Side-chain changes in a minibinder against acyl-CoA-binding domain-containing protein 5A

The target was acyl-CoA-binding domain-containing protein 5A from Pancrustacea, or possibly one domain of it.

Target sequence: MKNEYDSNANLRYGAFRRSTMAGSSPQQQFDAAVQLIRGLPKDGPFQPSNDMKLRLYGFFKQATEGPCTQPAPSFWDVVGKAKWAAWKNLGDLPSEQAMTSYVDEIKQTSVGV

The starting design was a 63-residue minibinder.

Starting sequence: DEDEEIEEILEEELEILEEELFEIELNESFYNDGEPSEEARELQEEYRRIYNLLIYIRARRSQ

This is the structural model for those sequences.
């Protein structure tokens, strides 16, 4: 029997697909993409690479908080440094472009494959 | 020399720990918000400890 978690991911994928087809603003597409990602099962068919996880993190932070103004984390905070760099390296990328970049990352993947 | 061998071993251990940290901590962060798990924190502490030892060995070799 399929659990509720898997059903929610399918519903979110449908909403995302509809948002990308016509009439949706970058903000609407971004919101749907974020909901899709948050609902993905850890043990499902979609297994993003570490690079993709970092790119999505950076675009999300840029879209929601703007350019990074936080200092780099400590040397030994390996994951924290990678996340910080993914955000910081976006520089002055406008929020709306960060939204479309986030959406484009997901369009280029086989979320259901 | 012994310090060169030790440095190489520590560098290899840090590479292994880095891979584990991305497998555990980054993955946790991607799917869930919140503080690192106990497992992630233990890996962070071990990485920090080995890193500090590596810095000590490198400083000793440069003297």
């Amino acid at each position: 029997m399929k659990n509720e978690y898997d059903s929610n991911a399918n519903l979110r994928y449908g909403a995302f697909r509809r948002s990308t087809m016509a009439g949706s603003s970058p903000q609407q597409q971004f919101d749907a993409a974020v909901q899709l990602i948050r609902g993905l099962p850890k043990d499902g068919p979609f297994q993003p690479s570490n690079d993709m996880k970092l790119r999505l993190y950076g675009f999300f932070k840029q879209a929601t908080e703007g350019p990074c103004t936080q200092p780099a984390p400590s040397f030994w905070d390996v994951v924290g440094k990678a996340k910080w760099a993914a955000w910081k390296n976006l520089g002055d990328l406008p929020s709306e472009q960060a939204m479309t970049s986030y959406v484009d990352e997901i369009k280029q993947t086989s979320v259901g494959v | 020399d012994e310090d060169e061998e030790i440095e190489e071993i520590l560098e290899e251990e840090l590479e292994i720990l880095e891979e584990e940290l991305f497998e555990i901590e980054l993955n946790e962060s991607f799917y869930n918000d919140g503080e690192p798990s106990e497992e992630a924190r233990e890996l962070q502490e071990e990485y920090r400890r080995i890193y500090n030892l590596l810095i000590y060995i490198r400083a000793r070799r440069s003297q």

The target site included the helical residues I37, N50, K53, L54, V78, V79, A82 and K83, along with loop residues such as K42, P48, F75, W76 and D77. The binder's first helix ran from V78 and V79 across K53 toward I37 and K42, while its second helix faced F75, W76 and V78.

All structures and binding changes here came from computational prediction, and none was measured. Each variant was built on the current lead, initially the starting design, and compared with it.

The first change was N32G, in a binder loop where the asparagine only grazed the target's K42. Adding it was predicted to make binding no different. Glycine made no lasting contact, which suggested that the brush with K42 had been worth little. The starting design remained the lead.

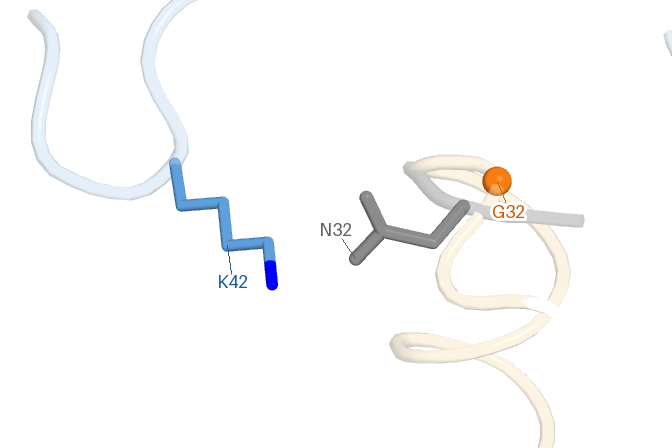
N32G near the target's K42, with the old side chain in gray, the new one in orange and target residues in blue. These views use one predicted model apiece and draw its polar contacts as dashes; a bond that most other predictions lack is treated as absent in the text.

E25R reversed a charge on the first helix, where the glutamate lay against the target's V79 and close to the like-charged D77. The variant was predicted to lose affinity. Arginine still touched V79 but formed no salt bridge with D77. Elsewhere, the binder's L26 lost the target's K83, while its F30 reached L40 and its E23 and Q44 gained hydrogen bonds to N50 and the W76 backbone, respectively. The target's K83 was also nearby, so a positive charge may simply have traded one repulsion for another. The change was dropped.

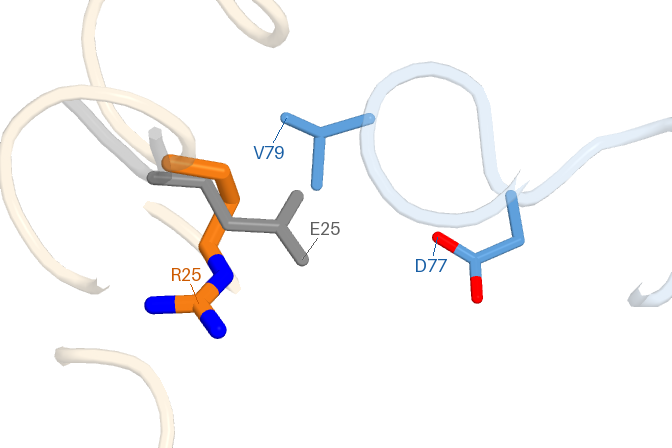
E25R with the target's D77 and V79.

N52F replaced a second-helix asparagine that had no stable contact with the target. When it was applied, predicted binding went up. The phenylalanine settled against the target's W76, already a partner of the binder's Y47 and R48. An aromatic ring can cover an exposed indole far better than a short amide can, and that extra burial probably explained the gain. This variant became the current lead.

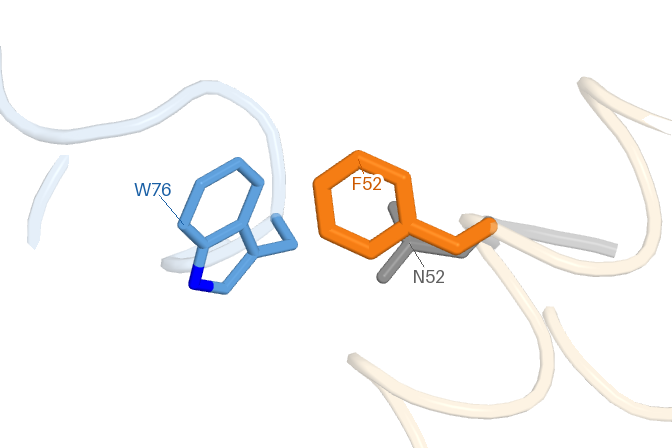
N52F with the target's W76.

I55R lay one turn further along the second helix, at an isoleucine that did not engage the target. On a quick pass through the model, it seemed binding-neutral. Arginine found no partner either, consistent with a position outside the interface. The lead stayed as it was.

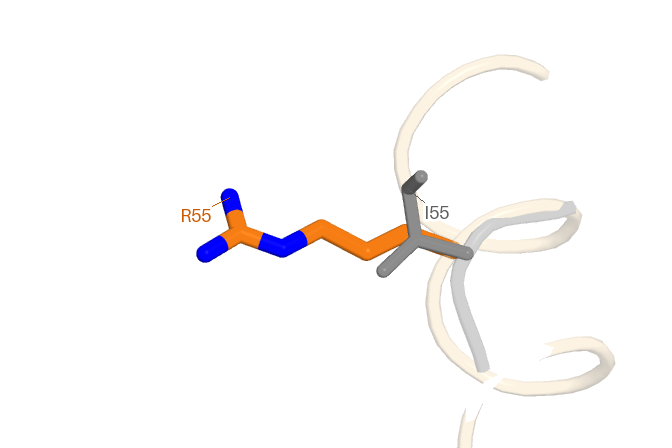
I55R, with no target residue close enough to be drawn.

E18Q+L21M+F22L altered a stretch of the first helix. In the current lead, E18 and L21 rested on the target's V78, and F22 lay against N50, V79 and A82. Together the changes made for a far worse binder in the prediction. Q18 and M21 still met V78, but L22 only skimmed the phenylalanine's partners, and the binder's Y51 lost W76. Looser packing at position 22 was a plausible cause, although the three effects could not be separated. None was kept.

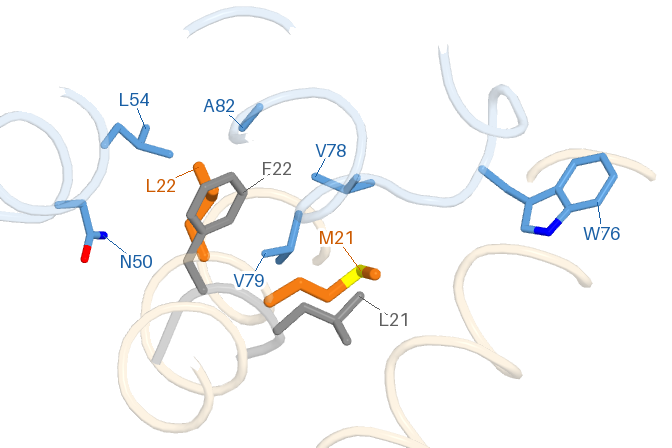
F22L and L21M with the target's N50, L54, W76, V78, V79 and A82.

L26K changed a first-helix leucine that sat amid the target's N50, K53, L54, V79 and K83. Modeling suggested that the binder lost a great deal of affinity. The complex could no longer be placed with confidence, so the lysine's contacts were unknown. Burying a positive charge against L54 and V79, between two target lysines, would likely have been costly. Leucine stayed.

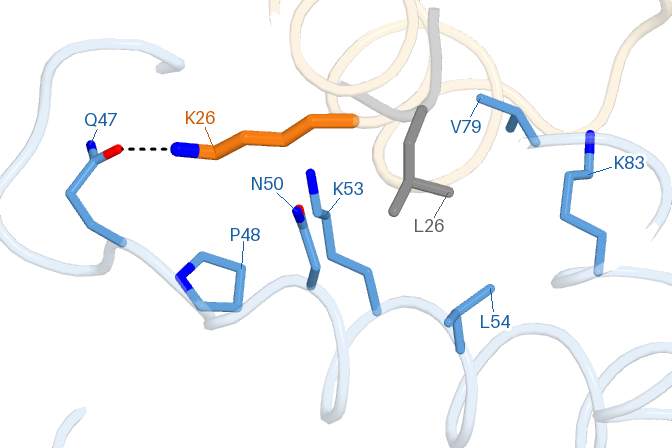
L26K with the target's Q47, P48, N50, K53, L54, V79 and K83.

E25N put a short, neutral amide in place of the glutamate beside the target's V79 and D77. Adding it was expected to make binding much weaker. Asparagine kept the V79 contact, but the binder's L21 lost V78 and its L26 lost V79. Removing the acid had now failed to help twice, despite the apparent repulsion from D77. Glutamate may have suited the nearby K83, and asparagine's poor fit to helices may have added to this larger loss. The change was discarded.

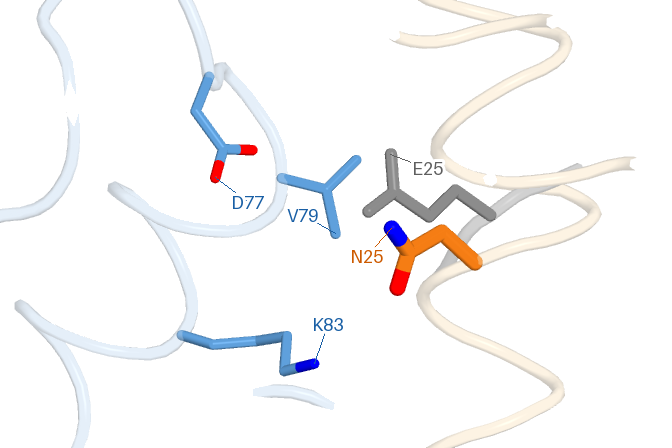
E25N with the target's D77, V79 and K83.

F22W enlarged the ring that lay against the target's N50, V79 and A82. This variant was predicted to lose affinity. Tryptophan touched L54, V78, V79 and A82, and the rest of the interface adjusted. The binder's E25 formed a salt bridge with K83, its S29 reached Y57 and its Y31 reached I37. However, its L21 and Y47 both lost V78, and its L26 lost V79. The bulky indole seemed to have won its contacts at the expense of its neighbors' packing, and it was not kept.

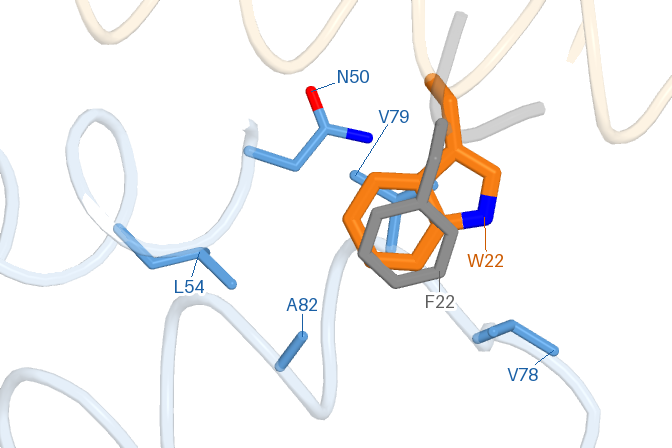
F22W with the target's N50, L54, V78, V79 and A82.

I16V+F22M+I55R combined a change at the same phenylalanine with changes at two isoleucines, one on each helix, that made no regular target contact. With all three applied, predicted binding went up. M22 lay against N50 and A82 without holding V79, while V16 and R55 stayed clear of the target. I55R had been neutral alone, and only position 22 was at the interface, so a better fit of the flexible methionine was a reasonable guess. No variant isolated it, though, and the contacts offered no clear explanation. All three changes went into the new lead.

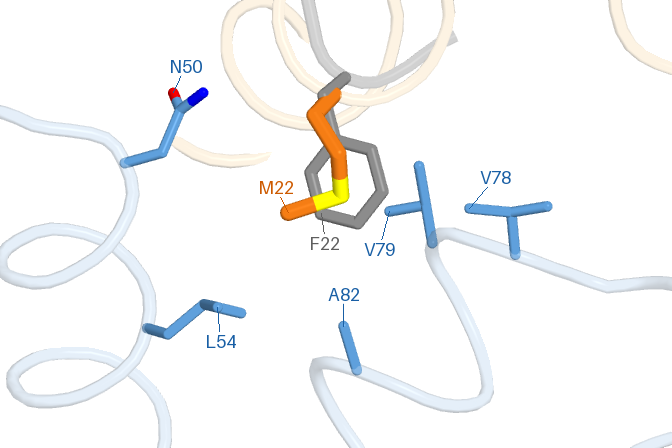
F22M with the target's N50, L54, V78, V79 and A82.

R48K exchanged one long, basic side chain for another on the second helix, where arginine lay along the target's W76. In the model it seemed neutral for binding. Lysine kept the contact, presumably because either residue could offer a hydrocarbon stem and a positive charge to the indole. The lead retained arginine.

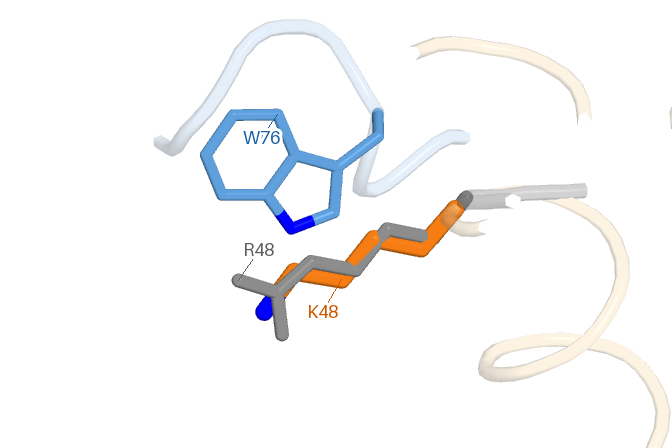
R48K with the target's W76.

L26M returned to the leucine enclosed by the target's N50, K53, L54, V79 and K83. It made for a worse predicted binder. Methionine lost N50 but kept the other partners. The penalty was smaller than with lysine, which suggested that nonpolar character mattered here and that leucine's branched shape also filled the space better than a straight chain. The change was set aside.

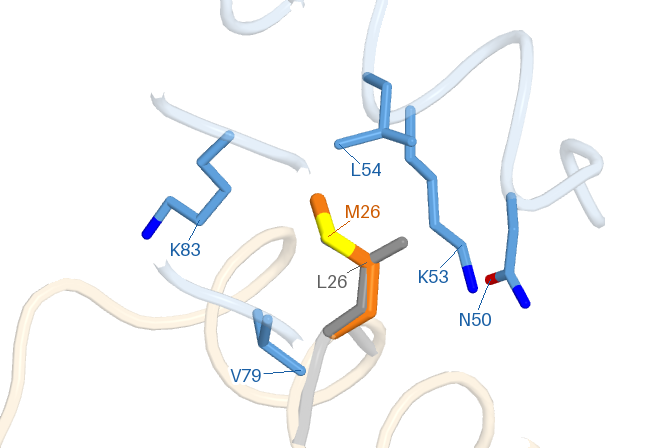
L26M with the target's N50, K53, L54, V79 and K83.

Y51F removed the hydroxyl from a second-helix tyrosine that leaned on the target's F75 and W76. Modeling suggested that the binder retained its affinity. Phenylalanine met the same residues, so the ring appeared to be the useful part. The lead kept its tyrosine.

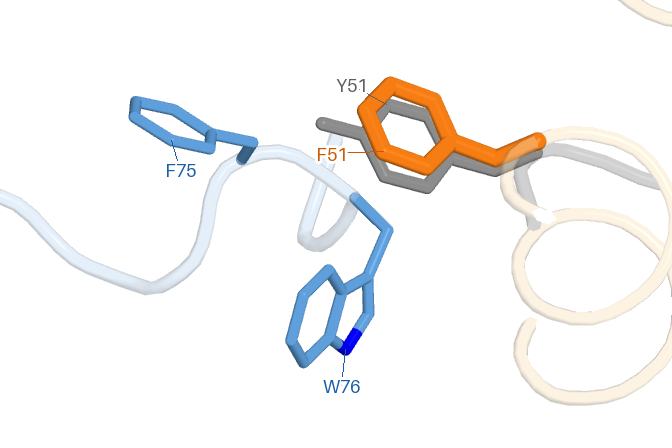
Y51F with the target's F75 and W76.

E23M replaced a first-helix glutamate that, in the current lead, was hydrogen-bonded to the target's N50. Adding it was expected to leave binding about the same. Methionine lost the bond and only brushed N50. An exposed hydrogen bond competes with water, so this one may have contributed little. The change was not adopted.

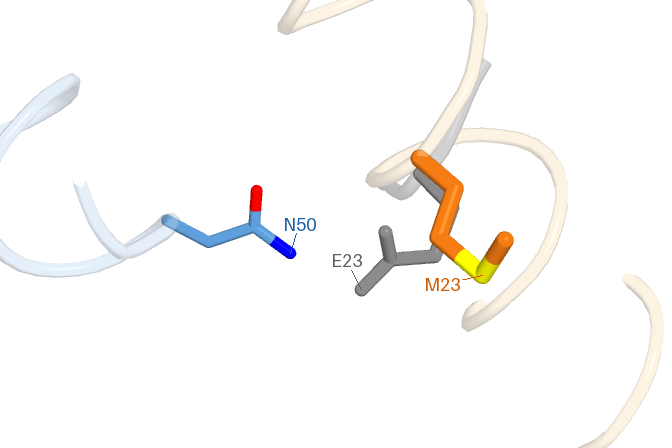
E23M with the target's N50.

E23S put a small polar residue in place of the same hydrogen-bonding glutamate. The variant was predicted to keep the affinity of the current lead. Serine hardly reached N50, and the binder's M22 picked up a contact with V79. Side-chain length seemed unimportant here, and the lead was unchanged.

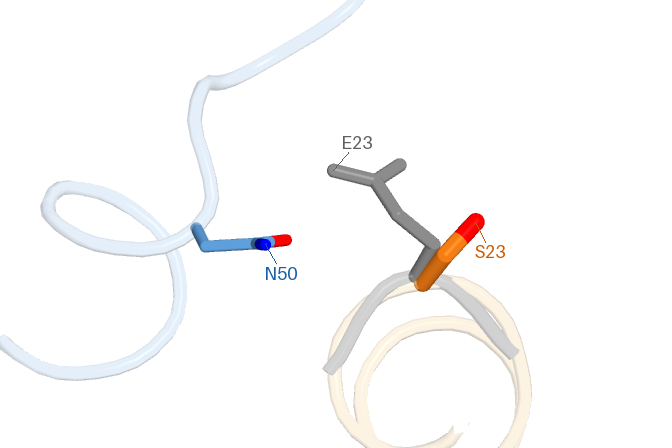
E23S with the target's N50.

E23K reversed the charge of that glutamate next to the target's N50. When it was applied, predicted binding stayed flat. Lysine, too, made only a glancing contact. With acidic, nonpolar, small and basic residues all faring alike, position 23 looked tolerant. Glutamate remained in the lead.

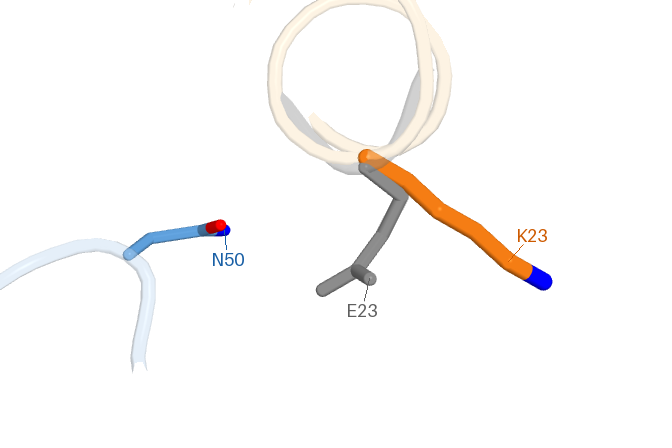
E23K with the target's N50.

M22W+F30E+Y47V involved both helices. M22 had touched the target's N50 and A82, F30 had nestled among I37, P48, K53 and L56, and Y47 had covered W76 and V78. In the model, the combination seemed to hurt binding severely. The binder shifted on the target, with W22 meeting N50, L54, V79 and A82, while E30 only grazed I37 and V47 only grazed W76. The binder's E25 gained a salt bridge to K83 and its F52 reached F75, but its L21, L26 and Y31 lost V78, V79 and K42, respectively. Removing two well-packed rings, one for an acid in a largely nonpolar pocket, probably did harm. Tryptophan at 22 had also been unfavorable alone in an earlier lead, so the loss could not be assigned to one change. All three were dropped.

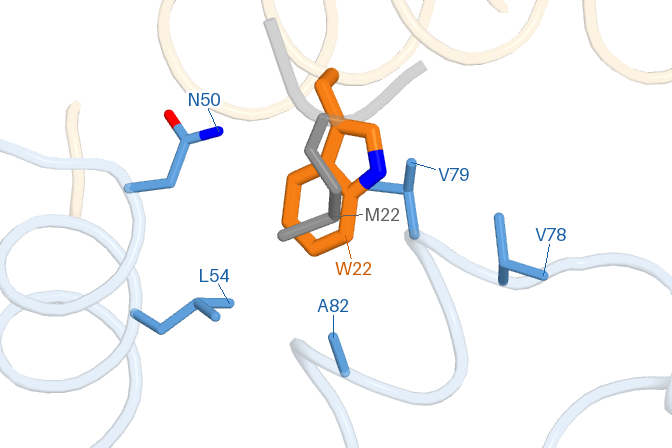
M22W with the target's N50, L54, V78, V79 and A82.

Y31W enlarged the aromatic residue at the end of the first helix, where tyrosine rested on the target's K42. It made for a better predicted binder. Tryptophan kept K42 and spread across L40, P41 and F46 in the same loop. Unlike position 22, this edge of the site apparently had room for an indole and unused nonpolar surface for it to cover. The variant became the current lead.

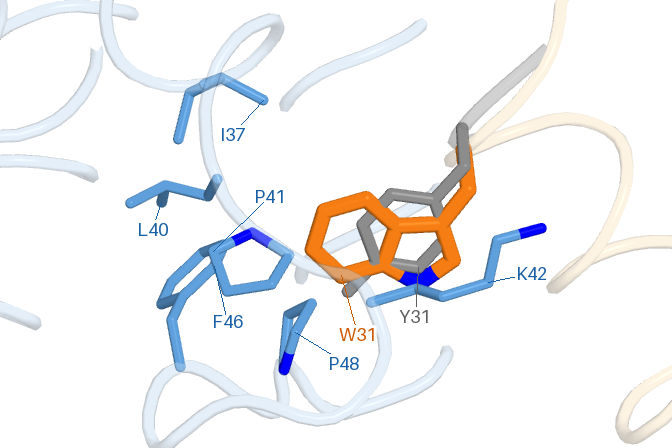
Y31W with the target's I37, L40, P41, K42, F46 and P48.

M22H replaced the methionine, which in this lead lay against the target's A82. Modeling suggested that the binder lost affinity. Histidine touched N50 instead and gave up A82. Its polar, rigid ring was probably a poor match for the nonpolar surface there. Methionine stayed.

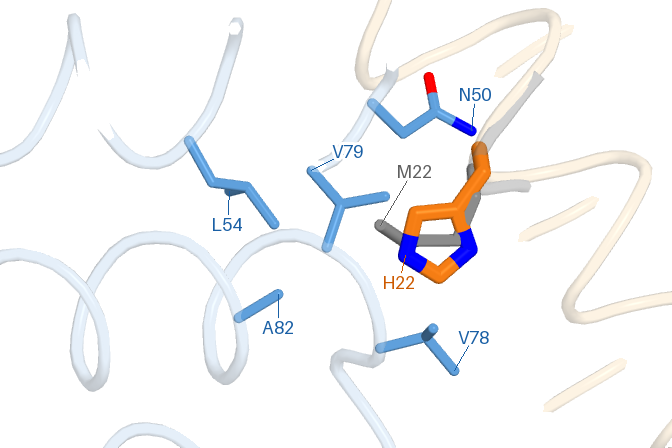
M22H with the target's N50, L54, V78, V79 and A82.

The best design overall carried I16V+F22M+Y31W+N52F+I55R. It was predicted to bind far better than the starting design, and its interface was modeled with confidence.

Final sequence: DEDEEIEEILEEELEVLEEELMEIELNESFWNDGEPSEEARELQEEYRRIYFLLRYIRARRSQ

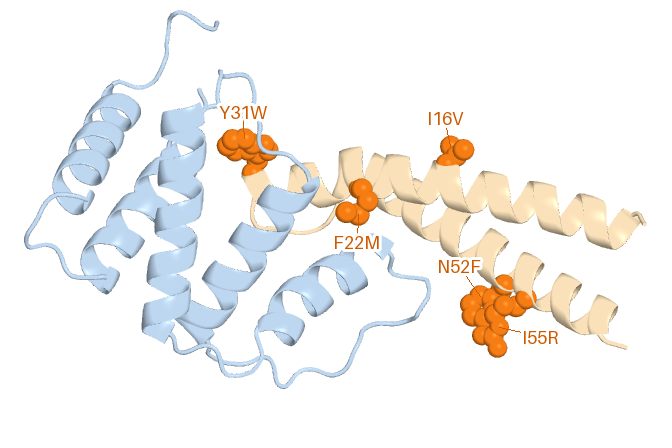
The whole final complex, with the target in pale blue, the binder in pale orange and the side chains that differ from the start as orange spheres.

For this target, the predictions favored a closely fitted nonpolar center with aromatic residues at both ends. Binder position 26 did best with leucine, set against the target's L54 and V79 and between K53 and K83. Position 22, over A82, favored methionine or phenylalanine, with methionine's advantage seen only alongside other changes. At one end, tryptophan at 31 covered the target's L40, P41, K42 and F46, next to the binder's F30 in the pocket around I37 and L56. At the other, the binder's Y47, R48, Y51 and F52 gathered around the target's W76. There, phenylalanine beat asparagine at 52, either tested ring served at 51, and either basic residue served at 48. The binder's N27 and S29 supplied hydrogen bonds to the target's K53 and K83, though neither was tested.

The predictions argued against lysine or methionine at 26, tryptophan or histidine at 22, and arginine or asparagine in place of E25, despite its closeness to the target's D77. Leucine at 22 and removal of the rings at 30 and 47 were also suspect, but appeared only in combinations. Positions 23, 32 and 55 tolerated the changes tried. The gains traceable to a single change both came from laying a larger aromatic side chain on uncovered nonpolar surface at the rim of the site.